# Substitutions in a nanobody designed against SdhE

The target was FAD assembly factor SdhE from Hyphomicrobiales.

Target sequence: MSGLTRSSDGLDERRRRILFRAWHRGMREMDLILGGFANVEIETLSDAELDAFEALLEPDDQKVFSWISASEPTPAEFDTPLFRKIRDFHLSGRGLPA

Starting nanobody, numbered sequentially along the chain: QVQLQESGGGLVQTGGSLRLSCKASGRTSDIQYMAWSRQAPGKQREFVASIALSTGNAYYSGSVKGRFTVSRDNAKETVYLQMNDLKPEDSAVYYCAALVAYYEGGGRRLLRYWGRGTQVTVSS

Folding the sequences together gives this model.
Amino acid sequence: MSGLTRSSDGLDERRRRILFRAWHRGMREMDLILGGFANVEIETLSDAELDAFEALLEPDDQKVFSWISASEPTPAEFDTPLFRKIRDFHLSGRGLPA
Amino acid sequence: QVQLQESGGGLVQTGGSLRLSCKASGRTSDIQYMAWSRQAPGKQREFVASIALSTGNAYYSGSVKGRFTVSRDNAKETVYLQMNDLKPEDSAVYYCAALVAYYEGGGRRLLRYWGRGTQVTVSS
Repeated sequence: MSGLTRSSDGLDERRRRILFRAWHRGMREMDLILGGFANVEIETLSDAELDAFEALLEPDDQKVFSWISASEPTPAEFDTPLFRKIRDFHLSGRGLPA
Repeated sequence: QVQLQESGGGLVQTGGSLRLSCKASGRTSDIQYMAWSRQAPGKQREFVASIALSTGNAYYSGSVKGRFTVSRDNAKETVYLQMNDLKPEDSAVYYCAALVAYYEGGGRRLLRYWGRGTQVTVSS
């Protein structure tokens, strides 16, 4: 898991913490989804997007995956533009190995 | 384990319609969702639409929302992509994917399977 994370060089402390948390979920699939997205996007996310990312790191991984797969509806508080970026990143086949 | 076969691609004029199909076969009972992506030459593959097989709930990319509709026929193990109001920028190879989840060795495994793709070409 940690071997797949990008370098944190040049990231501020908040972004480094989010990047670390994204890769250390405890559910391999969510490591790849959240960590893979963070590898690409973390440097350029706005403060509002970082807020949404931090919030998305709190629920259980199985619930977040159920929202991404549409097996359960996404609660309104988590249905943010950032969540949709992560979802679309995953649904396009990025983040998980083929 | 899972094989995916796309069909329905072809040449169509701007403003026209096409319907793509993706039939899943093999060990299909653990498929969580199926999705459509597309890739134009020199571009990254991009998300188009997805559908959860258990609920029928769907997501769409912003570029196709309102023009494309994904649907399922679970009895035929097939999903469809109805593409209306086609534009030249919709020209791409369209790929079907299935995400399969199952438990093995005490943990949950996720595997993604891809079809070979079907070409859609929208002429001006």

Every structure and every effect on binding described here came from computation, with no experiment behind it.

## Ser50Trp

Ser50, in the nanobody's CDR2, rested against target Leu91. Tryptophan here was computed to be strongly unfavorable. The mutant had no reliable docking arrangement, probably because the indole was too large for the space beside Leu91.

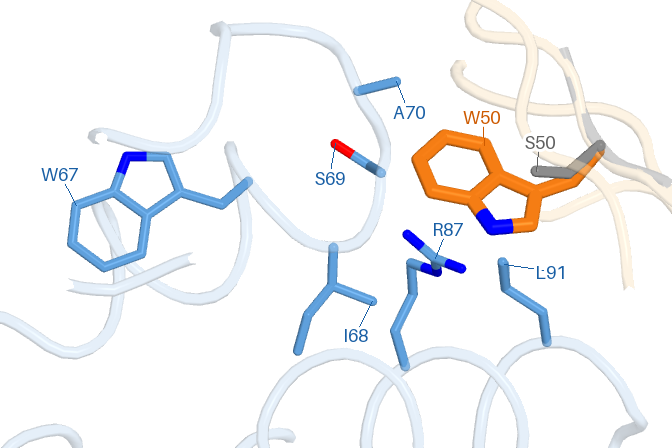
Ser50Trp laid onto the earlier pose near target Trp67, Ala70 and Leu91, with the old side chain gray, the new one orange and target residues blue. Each close-up shows one of several predicted models, with close polar atoms joined by dashes; the text goes by what most predictions agree on, which may be fewer bonds.

## Arg109Pro

In CDR3, Arg109 only grazed target Glu29. The substitution was computed to be unfavorable. Proline made no consistent contact, and so small a loss hardly explained the result; its ring may have restricted the loop's shape.

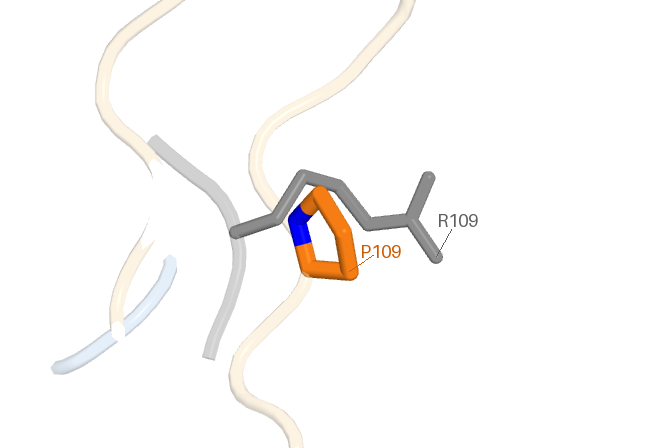
Arg109Pro with the old binder laid onto the new pose, and no target residue close enough to draw.

## Asn57Ser

Asn57 of CDR2 hydrogen-bonded to the backbone of target Ala70. Shortening it to serine was computed to be highly unfavorable, and the complex could not be modelled with confidence. Serine presumably could not reach as far as the amide.

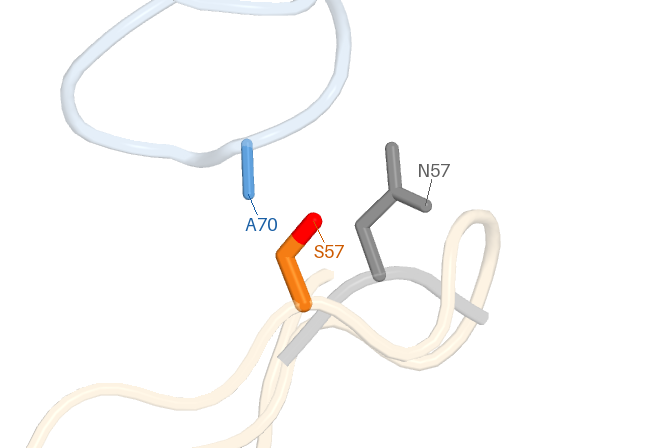
Asn57Ser beside target Ala70.

## Leu110Val

Leu110 in CDR3 lay against target Glu29 and Phe65, its backbone hydrogen-bonding to Glu29. Valine was computed to be favorable, and this mutant replaced the starting sequence as the working design.

Val110 touched target Arg28, Glu29 and Leu32. Nanobody Gln32 also reached target Phe65, and nanobody Arg108 reached target Arg28. The gain may have come from the loop settling differently, more than from valine itself.

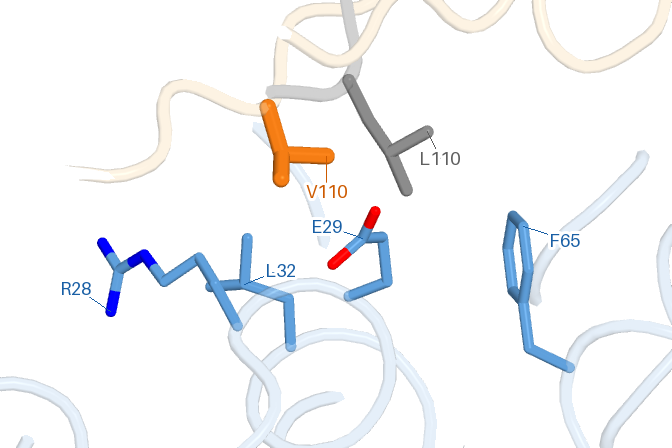
Leu110Val with target Arg28, Glu29, Leu32 and Phe65.

## Ala101Trp

Ala101, also in CDR3, had only marginal contact with target Glu29. Tryptophan in its place was computed to be very unfavorable. It packed on target Phe65, but nanobody Gln32, Leu99 and Arg108 lost their respective contacts with target Phe65, His90 and Arg28. The bulky ring likely displaced its neighbors.

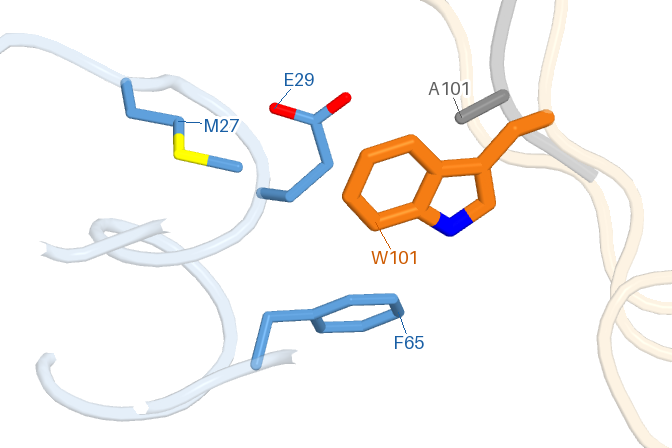
Ala101Trp near target Met27, Glu29 and Phe65.

## Tyr33Arg

Tyr33 in CDR1 packed against target Ser69, His90 and Leu91 and hydrogen-bonded to His90. The effect of arginine was computed to be strongly unfavorable, with no dependable pose. A flexible, charged chain was probably a poor replacement for a flat ring on this partly hydrophobic surface.

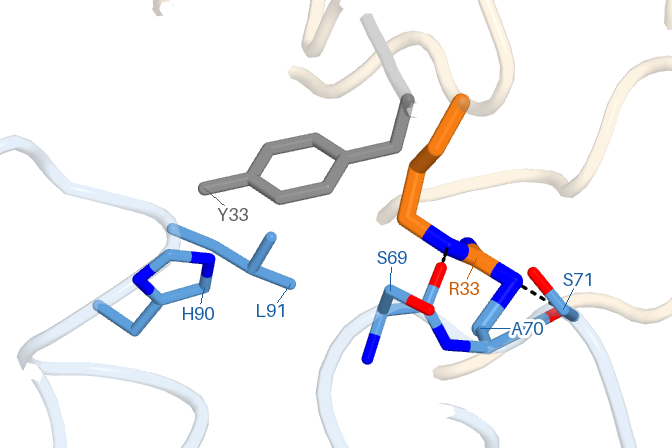
Tyr33Arg with target Ser69, Ala70, His90 and Leu91.

## Tyr59Lys

CDR2's Tyr59 lay against target Trp67, Ala70 and Arg87, with hydrogen bonds to Thr74 and the Trp67 backbone. Lysine was computed to be markedly unfavorable.

Only the Ala70 contact survived. Nanobody Ser37 gained a hydrogen bond to the backbone of target Leu91, but nanobody Thr55 lost its bond to target Ala70, and Leu99 left target His90. Lysine apparently could supply neither the ring's packing nor its hydroxyl's bonds.

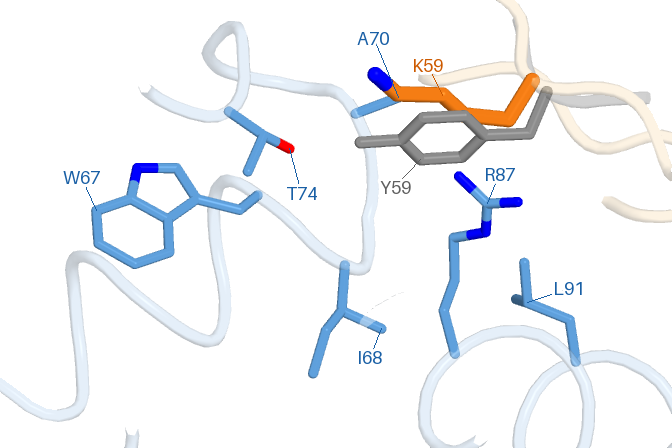
Tyr59Lys among target Trp67, Ala70, Thr74 and Arg87.

## Ala52Ser

The methyl group of Ala52 in CDR2 sat against target Ala70. Adding a hydroxyl was computed to be highly unfavorable and left the binding mode uncertain. This spot may have been too snug for an extra atom, especially one needing a hydrogen-bond partner.

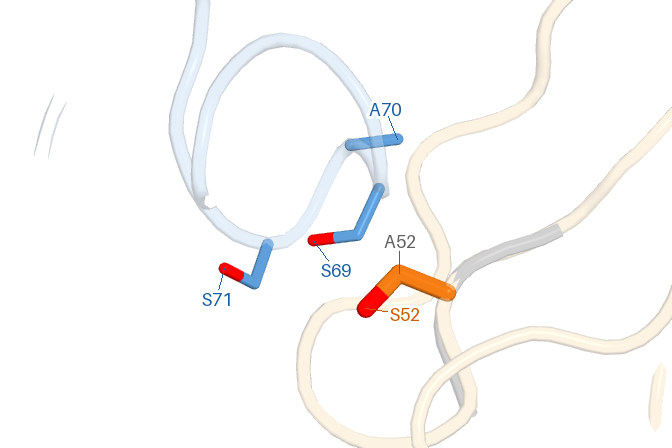
Ala52Ser laid onto the earlier pose beside target Ser69, Ala70 and Ser71.

## Leu99Tyr

Leu99 in CDR3 contacted target Phe65 and His90. This substitution was computed to be favorable, so Tyr99 joined Val110 in the working design.

Tyr99 packed on target His90 and Leu96 and hydrogen-bonded to the His90 backbone. Nanobody Tyr33 and Val110 picked up target Phe65. Nanobody Gln32, Asn57 and Tyr59 each gave up a packing contact, and Arg109 approached the like-charged target Arg28. A longer side chain combining packing with a polar anchor plausibly outweighed those costs.

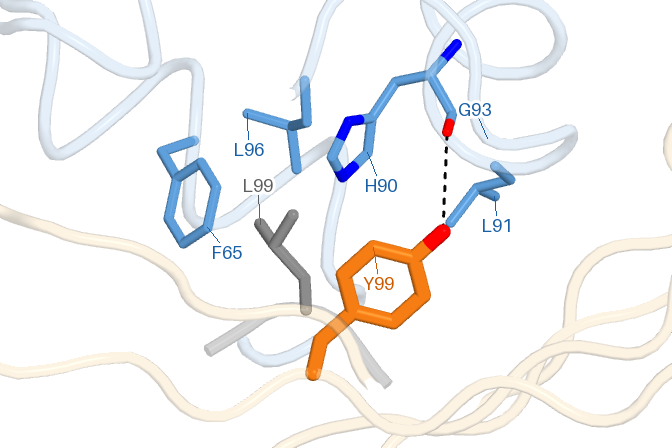
Leu99Tyr with target Phe65, His90 and Leu96.

## Tyr33Asn

Nanobody Tyr33 now touched target Phe65, Ser69 and Leu91, and still hydrogen-bonded to His90. Asparagine was computed to be severely unfavorable. As with arginine, no trustworthy pose emerged, suggesting that hydrogen-bonding ability was not enough without the ring.

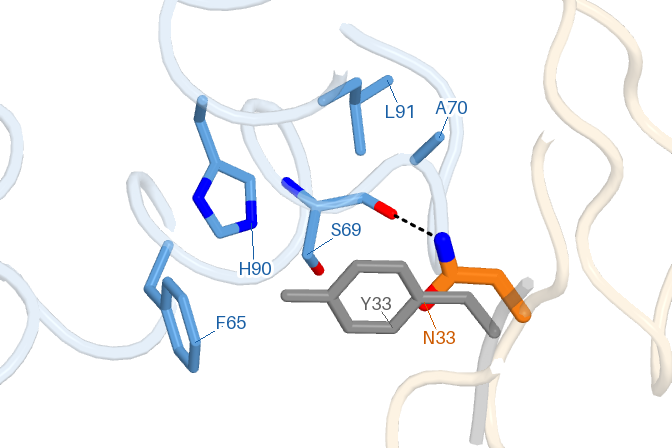
Tyr33Asn near target Phe65, Ser69, His90 and Leu91.

## Tyr59Arg

In the working design, Tyr59 packed on target Ala70 and Arg87 and retained both hydrogen bonds. Replacing it with arginine was computed to be strongly unfavorable. Arg59 lost those bonds and touched only target Arg87, putting two positive charges together. Repulsion probably added to the loss of the tyrosine's interactions.

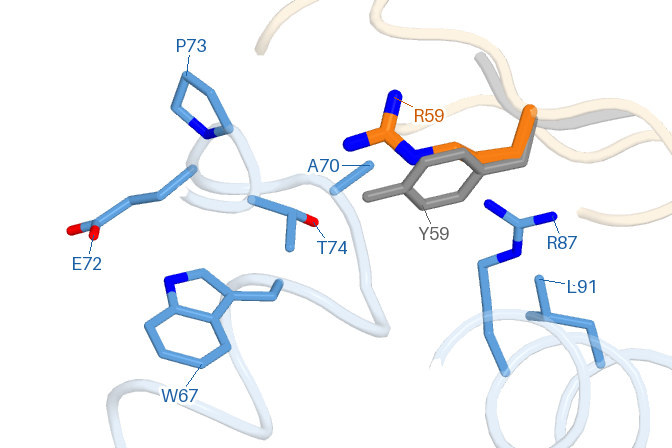
Tyr59Arg with target Trp67, Ala70, Thr74 and Arg87.

## Arg108Ile

Arg108 of CDR3 lay along target Met27 and Phe65. The isoleucine mutant was computed to be unfavorable. Ile108 kept both contacts and added target Gln62, while nanobody Ser37 bonded to the backbone of target Leu91. However, nanobody Arg112 lost its hydrogen bond to the backbone of target Leu96. Other mutants shed that bond without penalty, so the contacts offered no clear explanation.

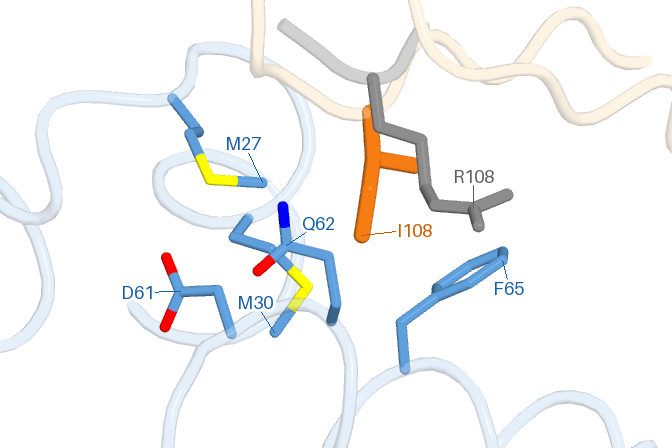
Arg108Ile near target Met27, Gln62 and Phe65.

## Val110Leu

By this point, nanobody Val110 touched target Glu29 and Phe65, with a backbone hydrogen bond to Glu29. Restoring leucine was computed to be roughly neutral, and valine stayed.

Leu110 packed on target Glu29, Ile33 and Leu96. Nanobody Asn57, Tyr59 and Arg108 gained contacts, while Arg112 lost its bond to target Leu96. Valine's earlier advantage seemingly depended on context and had faded with Tyr99 present.

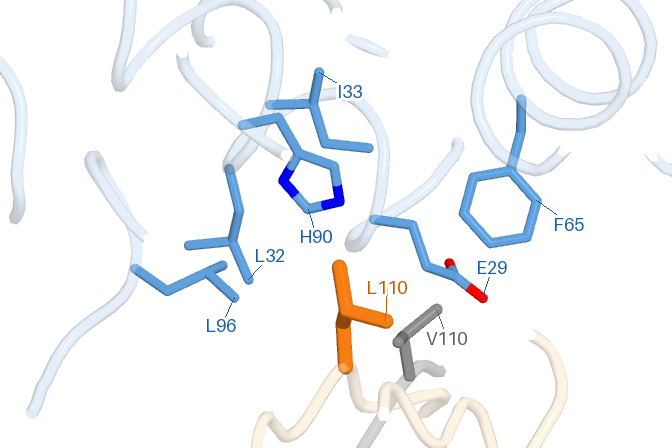
Val110Leu with target Glu29, Ile33, Phe65 and Leu96.

## Ser50Ile

Nanobody Ser50 still abutted target Leu91. Isoleucine was computed to be very unfavorable, and the mutant could not be placed reliably. Although a hydrophobic partner might seem to suit leucine, this result and the tryptophan one both pointed to a lack of room.

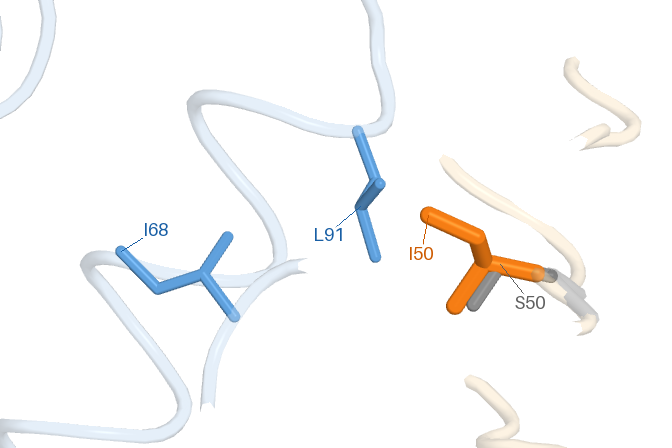
Ser50Ile laid onto the earlier pose next to target Ile68 and Leu91.

## Tyr103Leu

Tyr103 in CDR3 just brushed target Gln62. Leucine was computed to make little difference and was not kept. It had no lasting target contact, consistent with a peripheral position.

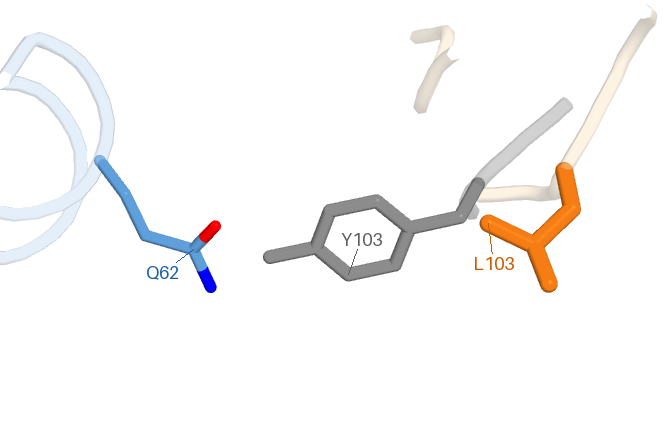
Tyr103Leu beside target Gln62.

## Val110Asn

Asparagine was next placed at nanobody position 110, where valine contacted target Glu29 and Phe65. The change was computed to be about neutral, leaving the working design as it was.

Asn110 did not engage the target steadily, and nanobody Arg112 lost its bond to target Leu96. Meanwhile, nanobody Asn57, Tyr99 and Tyr102 gained packing, and Arg109 moved away from target Arg28. Either these shifts compensated or valine had been contributing little.

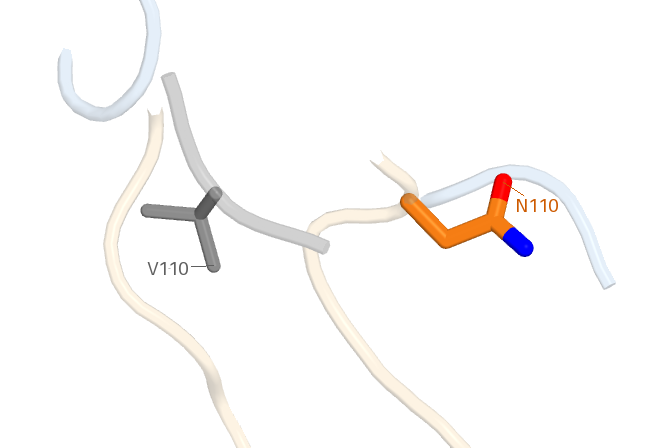
Val110Asn with the old binder laid onto the new pose, and no target residue near enough to draw.

## Val110Phe

Phenylalanine was also tried in place of nanobody Val110, with its contacts to target Glu29 and Phe65. This was computed to be favorable and became the working design.

Phe110 spanned target Glu29, Leu32, Ile33, Phe65, His90 and Leu96. Nanobody Arg108 packed on target Arg28 and Glu29, Asn57 regained packing on target Ala70, and Arg109 moved clear of target Arg28, although Arg112 lost its bond to target Leu96. The ring probably filled a largely hydrophobic patch that valine, leucine and asparagine had covered partly or not at all.

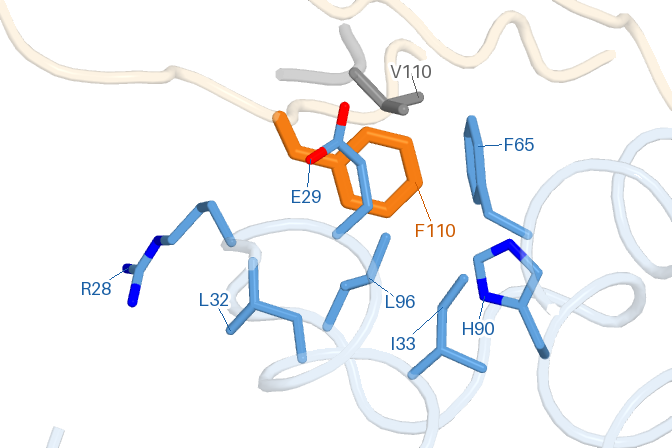
Val110Phe among target Glu29, Leu32, Ile33, Phe65, His90 and Leu96.

## The resulting design and what SdhE wants

The best design overall carried Leu99Tyr and Leu110Phe relative to the start. Together they were computed to be strongly favorable, with a confidently modelled interface.

Final sequence: QVQLQESGGGLVQTGGSLRLSCKASGRTSDIQYMAWSRQAPGKQREFVASIALSTGNAYYSGSVKGRFTVSRDNAKETVYLQMNDLKPEDSAVYYCAAYVAYYEGGGRRFLRYWGRGTQVTVSS

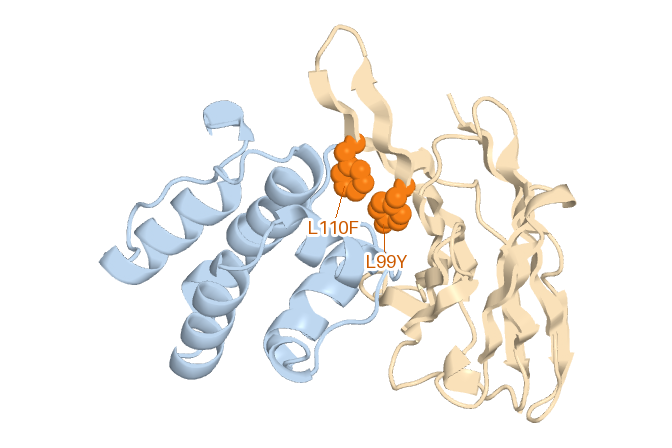
The final complex, with the target pale blue, the nanobody pale orange and side chains differing from the start as orange spheres.

The predictions favored aromatic side chains at four nanobody positions. Tyr33 covered target Phe65, Ser69, His90 and Leu91, and Tyr59 bonded to target Thr74 and the Trp67 backbone. Tyr99 anchored to the backbone of target His90, while Phe110 lay on the patch around target Leu32, Ile33, Phe65 and Leu96.

Beside target Leu91 and Ala70, the models preferred small side chains, nanobody Ser50 and Ala52, with Asn57 reaching the Ala70 backbone. They also preferred arginine to isoleucine at nanobody position 108, which ended in a salt bridge with target Glu29. Nanobody position 103 appeared tolerant.

The predictions argued against enlarging nanobody positions 50, 52 or 101, shortening Asn57, placing proline at 109, or trading Tyr33 or Tyr59 for a polar side chain without a ring, particularly a positive one beside target Arg87.